# Design review of an antibody Fv against a LexA repressor DNA-binding domain-containing protein

Target, a bacterial LexA repressor DNA-binding domain-containing protein (possibly one domain of it): MAAPPRFTEKQGQCLAFIWAYSQINERAPAERDLQRYSGVTPPSVHQMVLTLERVGLIRRKPGVARSIELLVNHNCLPTLQPNQPVKSSVQRY

Starting Fv: VH: QVQLVQSGAEVKKPGASVKVSCKASGYTSTSGNMHWVRQAPGQGLEWMGYINLYVDYTKYNEKFRGKATMTSDTSASTAYMELSSLRSDDTAVYYCARLPGDEVGFAYWGQGTTVTVSS VL: DIVMTQSPSTLSASVGDRVTITCKASQDIYSNLAWYQQKPGKAPKLLISDATKLQSGVPSRFSGSGSGTEFTLTISSLQPDDFATYFCQQLGSTPYTFGQGTKLEIK

Folding the sequences together gives this model.
Amino acid sequence: MAAPPRFTEKQGQCLAFIWAYSQINERAPAERDLQRYSGVTPPSVHQMVLTLERVGLIRRKPGVARSIELLVNHNCLPTLQPNQPVKSSVQRY
Amino acid sequence: QVQLVQSGAEVKKPGASVKVSCKASGYTSTSGNMHWVRQAPGQGLEWMGYINLYVDYTKYNEKFRGKATMTSDTSASTAYMELSSLRSDDTAVYYCARLPGDEVGFAYWGQGTTVTVSS
Amino acid sequence: DIVMTQSPSTLSASVGDRVTITCKASQDIYSNLAWYQQKPGKAPKLLISDATKLQSGVPSRFSGSGSGTEFTLTISSLQPDDFATYFCQQLGSTPYTFGQGTKLEIK
């Protein structure tokens, strides 16, 4: 009777970022902050936010910036992975 | 396999209340919300709101605020919807519904609970 | 609230016909639209999610198209089993409103 994962890998990374951002900045991220973290387009970020709300992983106030609140225990969240940045000439060590 | 099983049909008099249940089993997705949808006789579908099965959070369609009260029993994977001060125009089929975590659409529906309000 | 307007309200067609049902949203919902089939006495059945994604077990004669504010459900060759009422639903913004429905009657 193994339960399936509560969220997809991509959803989990988004939730982990929301948590981490909120701890560091003492306020929720805006969608623009999610866009910068994920490197995806504004419509794709907005769709992720709508999906997270629809399935019950977050709540938010429509039209209110920085109103995202997690509806999952942060202890269940995955380790935050860095997005795939565009590398310059620096070698990874 | 996901199943949503609702409580049986109810016949009530005006002014009474009714509590409909929806038990979920076989969950395979990330969804924490149970949605409620009504369908009055000869009419279309109306989204009533949702309740999160894991935390105390409910979102209502404002049309049904004050009429419907959604609660849950997380240990039983069961959602409830109570309709108060019943009137004849509350006669409808009430559905619970859920969606997988990556779908835009309700893939899972209960069988419906018919509530009839008559004197 | 986002108003979803379906057309036509009733459609009569013959087996083998190509049938098109249209759904218009009062504001941009991107691709956050679902199509359902409902037969009398039954719960709705999800046919199309994400405006265009055909659900498992749904015949390939069903297809969805559109984005933004205008969406179409197409049945390429109508079969007797397709007699039902069809609904669209937007899932972009609460309340997640439905269209008023299209009753498909087979001649």

Residues are numbered sequentially along each chain, and those of the binder are marked heavy or light. All structures were predicted, and each effect came from comparing those predictions, with nothing measured.

The site centred on a helical stretch of the target, from His46 and Gln47 to Arg54 and Val55, and the following loop with Gly56 and Arg59. Target Arg6, Gln11 and Leu71 lay around it. In the starting design, heavy Leu99 and Val104 and light Leu91 and Tyr96 surrounded target Arg54. Heavy Gly32, Asn33, His35 and Asn52 hydrogen-bonded to the target backbone from Glu53 to Gly56.

Step 1. Heavy Y27A, in CDR-H1, was predicted to be harmless. Neither tyrosine nor alanine kept a consistent contact with the target, which suggested that the ring contributed little to the interface. The starting design remained the current lead.

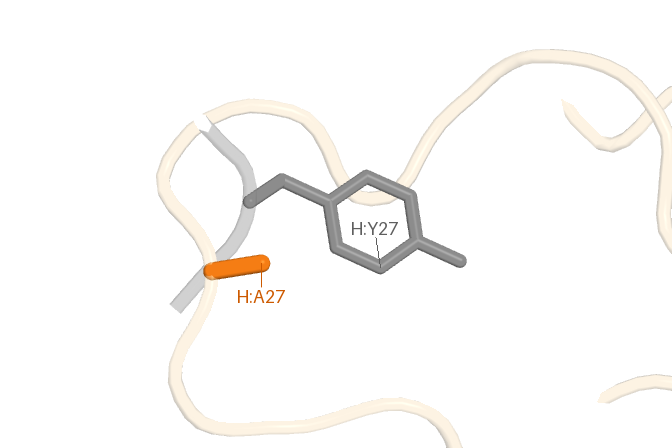
Heavy Y27A, with the old side chain gray and the new one orange; target residues, blue in these close-ups, are too distant to be drawn here. The close-ups each come from a single predicted structure, whose polar contacts are dashed; only those that persist from model to model count as bonds in the text.

Step 2. Heavy S29V, also in CDR-H1, left predicted binding about the same. Serine had only grazed target Arg6, and valine found no lasting partner. A hydrogen bond appeared between light Asn32 and target Arg54 without evident benefit, and the swap was not kept.

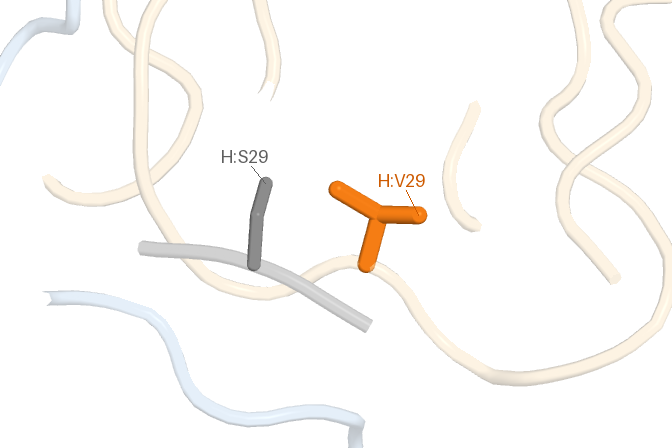
Heavy S29V, with the old binder laid onto the new pose and no target residue near enough to draw.

Step 3. Heavy G32L, in CDR-H1, was predicted to strengthen binding. Glycine had offered only a backbone-to-backbone hydrogen bond with target Val55. Leucine preserved it and also lay against target Pro5 and Gly56, probably covering surface that glycine had left open. Elsewhere, light Asn32 gained a hydrogen bond to target Arg54, heavy Asn33 lost its bond to the target Glu53 backbone, and heavy Asn33 and Leu99 stopped packing against target Val55. This design became the current lead.

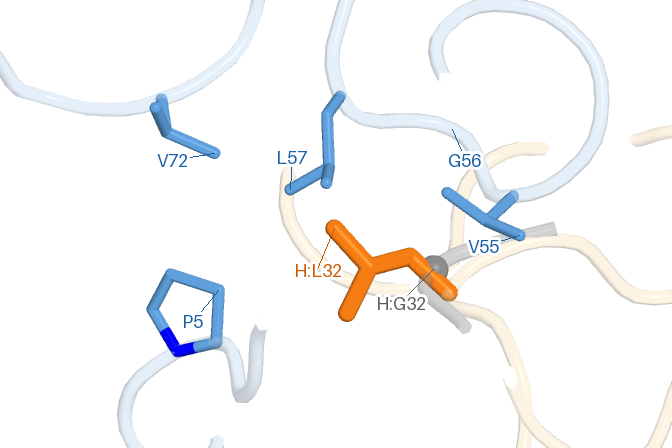
Heavy G32L beside target Pro5, Val55, Gly56, Leu57 and Val72.

Step 4. Heavy L32Y with heavy V55M, in CDR-H2, was computed to be unfavorable. Tyrosine retained the backbone bond to target Val55 and the contact with target Pro5, exchanged target Gly56 for Leu57, and added a hydrogen bond to the target Arg6 backbone. Methionine rested on target Leu71, as valine had. These contacts did not explain the loss, and neither swap could be blamed alone. Both were dropped.

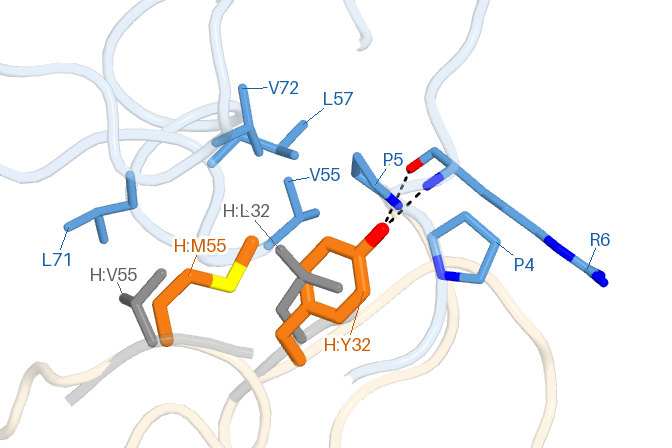
Heavy L32Y and V55M among target Pro5, Arg6, Val55, Leu57 and Leu71.

Step 5. Heavy F106L in CDR-H3 and light G92V in CDR-L3 were together predicted to be helpful. Heavy position 106 had no stable target contact with either residue, and light position 92 only brushed target Leu50 and Arg54 before and after. The contacts gave no reason for the gain, although a change in loop packing or flexibility was possible. Both swaps entered the current lead.

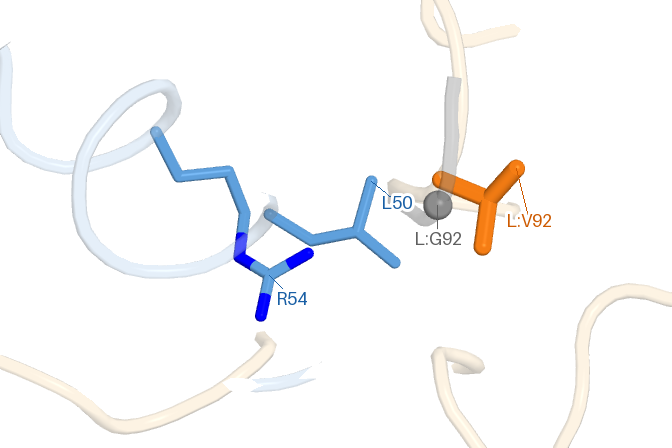
Light G92V near target Leu50 and Arg54.

Step 6. The combination of heavy Y54V, Y57D and V104Q with light L91D was expected to hurt. In CDR-H2, heavy Val54 lost the contact that tyrosine had made with target Pro5. Heavy Asp57 stayed against target Leu71 and replaced packing on target Arg59 with a salt bridge. Heavy Gln104 pressed more closely on target Arg54, and light Asp91 added a salt bridge to that arginine while keeping leucine's contacts. The pose also shifted. Lost aromatic packing and the cost of burying charge may have outweighed the new ion pairs, but the effects could not be separated. None of the swaps was kept.

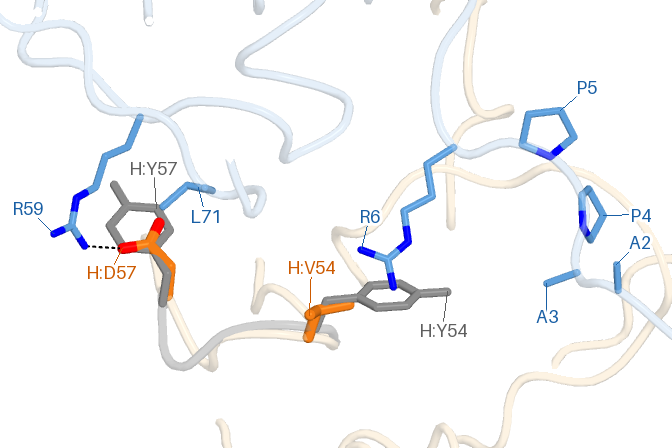
Heavy Y57D and Y54V with target Pro4, Pro5, Arg6, Arg59 and Leu71.

Step 7. Heavy S29P was computed to be neutral. Neither serine nor proline engaged the target steadily, and CDR-H1 apparently tolerated proline's restricted backbone. The current lead kept its serine.

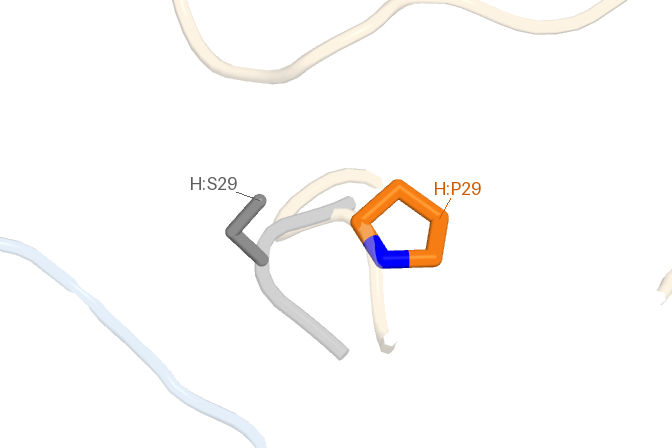
Heavy S29P, with no target residue close enough to be shown.

Step 8. Heavy N33D, in CDR-H1, was predicted to weaken binding greatly. Asparagine had hydrogen-bonded to the target Arg54 backbone, whereas aspartate merely leaned on target Val55. The pose moved: heavy Ser31 came off target Val55, and heavy Leu32 lost both its backbone bond to that residue and its contact with target Gly56. New contacts from heavy Tyr50 to target Glu53, Arg54 and Gly56 did not compensate. The likely cause was that an amide can donate a hydrogen bond to a backbone carbonyl, while a carboxylate of similar size cannot. The swap was discarded.

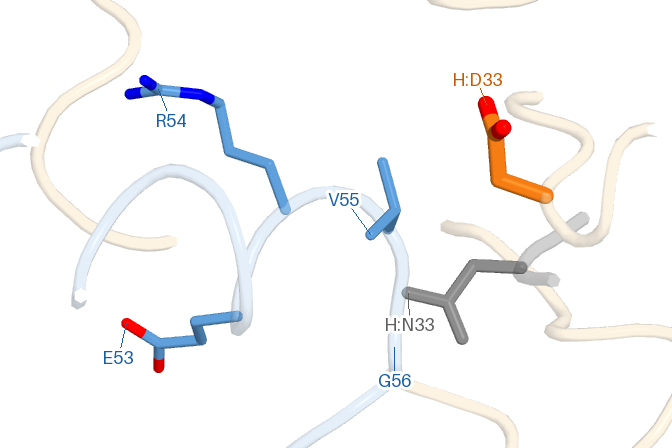
Heavy N33D alongside target Glu53, Arg54, Val55 and Gly56.

Step 9. Light Y30N in CDR-L1, paired with light Y96W in CDR-L3, was predicted to be harmful. Light Tyr30 had rested against target His46, and the shorter asparagine held no regular contact. Tryptophan still met target Arg54, as light Tyr96 had, while heavy Tyr57 slipped off target Leu71. Losing the ring against the histidine was a plausible cause, but so was the extra bulk of tryptophan. The current lead was unchanged.

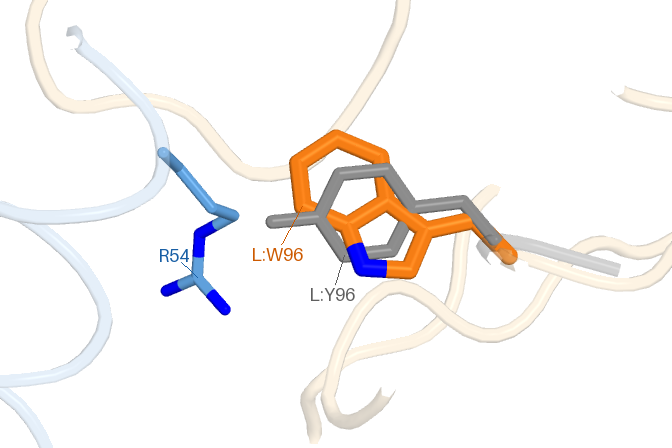
Light Y96W next to target Arg54.

Step 10. Light Y30N with light L91Y was computed to be strongly unfavorable. In the current lead, light Tyr30 met target His46, and light Leu91 packed against target Arg54 and bonded to it through its own backbone. The variant could not be placed reliably on the target, so its contacts offered no explanation. Tyrosine might have crowded the space around the arginine, though it was not tested alone. Neither swap was retained.

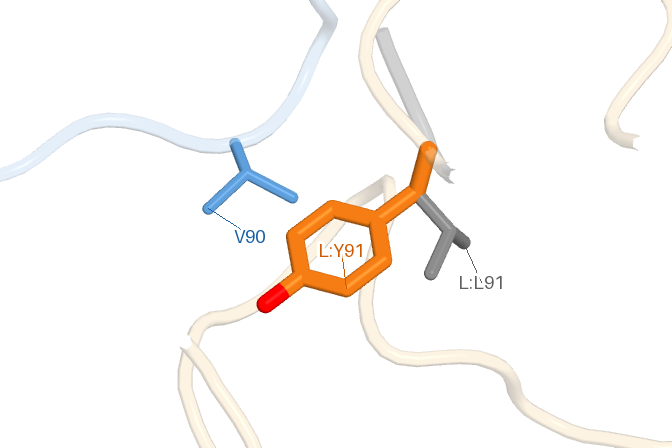
Light L91Y, with the old binder laid onto the new pose and target Val90 drawn.

Step 11. Heavy Y57E, in CDR-H2, was expected neither to help nor to hurt. Glutamate maintained tyrosine's packing against target Arg59 and Leu71 and added a salt bridge to the arginine. The ion pair may only have repaid the cost of losing the ring and stripping water from the charges. Tyrosine stayed in the current lead.

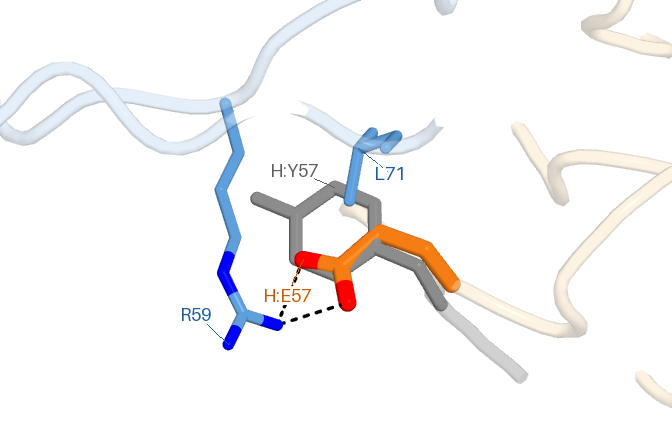
Heavy Y57E with target Arg59 and Leu71.

Step 12. Heavy L32G, a return to the starting residue, was predicted to weaken binding. The backbone bond to target Val55 survived, and heavy Asn33 recovered its bond to the target Glu53 backbone, but the packing against target Pro5 and Gly56 disappeared. Read with step 3, this pointed to leucine's side-chain packing as the source of its benefit. Leucine was retained.

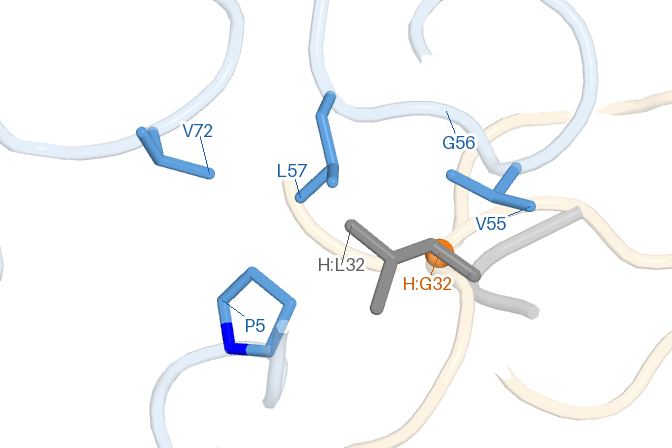
Heavy L32G beside target Pro5, Val55, Gly56, Leu57 and Val72.

Step 13. Heavy S31G, N33G and L53F, together with light Y96S, were expected to hurt severely. These swaps removed side chains that had contacted target Val55 (heavy Ser31), bonded to the target Arg54 backbone (heavy Asn33) and flanked that arginine (light Tyr96). Heavy Leu53 had made no persistent contact. No dependable pose emerged, and the loss could not be assigned to any one swap, although the added glycines may also have loosened CDR-H1. The variant was set aside.

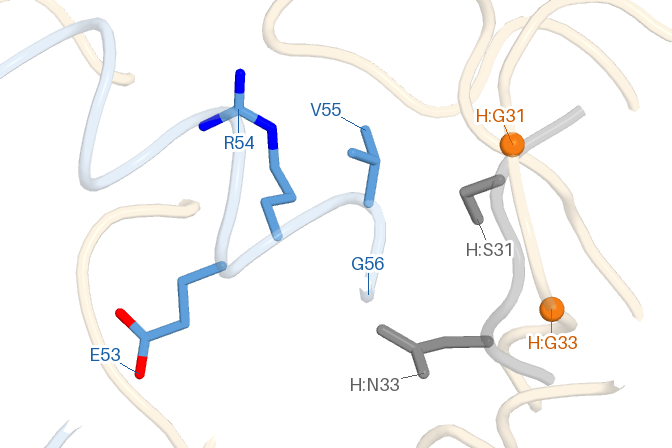
Heavy N33G and S31G with target Glu53, Arg54, Val55 and Gly56.

Step 14. Heavy N33W was predicted to be very harmful. Tryptophan gave up asparagine's bond to the target Arg54 backbone, bonded to the target Glu53 backbone instead, and spread over target Arg54, Gly56 and Leu71. Heavy Ser31 gained bonds to the backbone of target Arg54 and Val55, while heavy Leu99 lost its packing on the arginine. Together with step 8, this suggested that the position needed a compact hydrogen-bond donor, for which extra contact area was no substitute. Asparagine stayed.

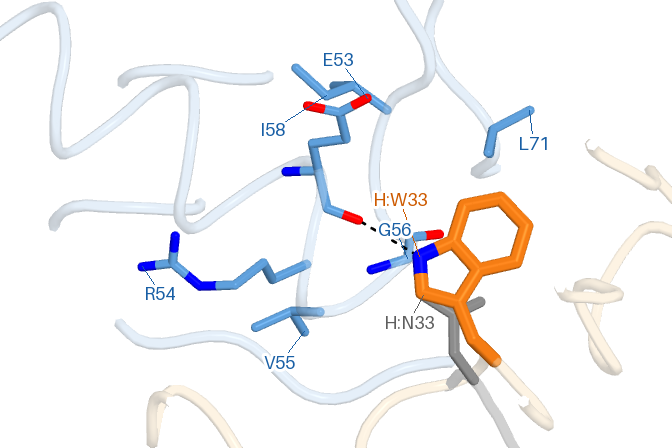
Heavy N33W among target Glu53, Arg54, Val55, Gly56, Ile58 and Leu71.

Step 15. Heavy S29P, D56G and P100K with light V92A were computed to be favorable. Heavy Pro29 now grazed target Arg6, while heavy positions 56 in CDR-H2 and 100 in CDR-H3 still had no sustained target contact. Light Ala92 kept valine's faint contact with target Leu50 but not with target Arg54. Elsewhere, heavy Asp102 gained a hydrogen bond to target Gln11, and heavy Ser31 left target Val55. Replacing heavy Pro100 may have let CDR-H3 settle into the new bond, but no swap could take the credit, and S29P alone had been neutral. All were carried forward.

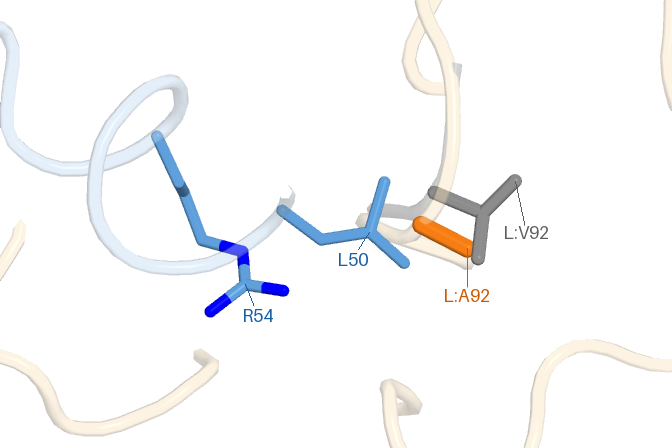
Light V92A near target Leu50 and Arg54.

The design from step 15 was the best overall. It carried heavy S29P, G32L, D56G, P100K and F106L and light G92A. It was predicted to bind far better than the starting Fv, and its interface was modelled with confidence.

Final Fv: VH: QVQLVQSGAEVKKPGASVKVSCKASGYTPTSLNMHWVRQAPGQGLEWMGYINLYVGYTKYNEKFRGKATMTSDTSASTAYMELSSLRSDDTAVYYCARLKGDEVGLAYWGQGTTVTVSS VL: DIVMTQSPSTLSASVGDRVTITCKASQDIYSNLAWYQQKPGKAPKLLISDATKLQSGVPSRFSGSGSGTEFTLTISSLQPDDFATYFCQQLASTPYTFGQGTKLEIK

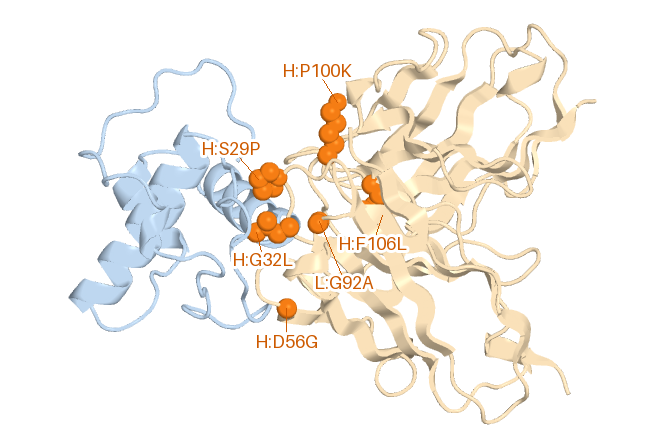
The whole final complex, with the target pale blue, the binder pale orange and the side chains that differ from the start as orange spheres.

The predictions favored a binder that hydrogen-bonded to the target backbone at Arg54, Val55 and Gly56, where the helix gave way to a loop. Heavy Asn33, the backbone of heavy Leu32 and heavy Asn52 filled that role. The clearest preferences were a small, neutral donor at heavy 33 and a medium-sized hydrophobic side chain at heavy 32, reaching target Pro5 and Gly56.

Around that core, heavy Leu99 and light Leu91 packed against target Arg54, light Asn32 bonded to target Gln47 and Arg54, and heavy Asp102 bonded to target Gln11. The predictions also leaned toward keeping leucine at light 91 and aromatic rings at light 30 and heavy 54, facing target His46 and Pro5 respectively, although that evidence came only from combined swaps. Heavy 57 accepted tyrosine or glutamate, both long enough to pack on target Arg59 and Leu71, and heavy 27 and 29 tolerated the swaps tried.

The predictions argued against aspartate or tryptophan at heavy 33, glycine at heavy 32, and removing several contacting side chains around target Arg54 at once. Designs with added salt bridges to the target's arginines showed no predicted gain, whereas some combined swaps at loop positions with little direct contact did.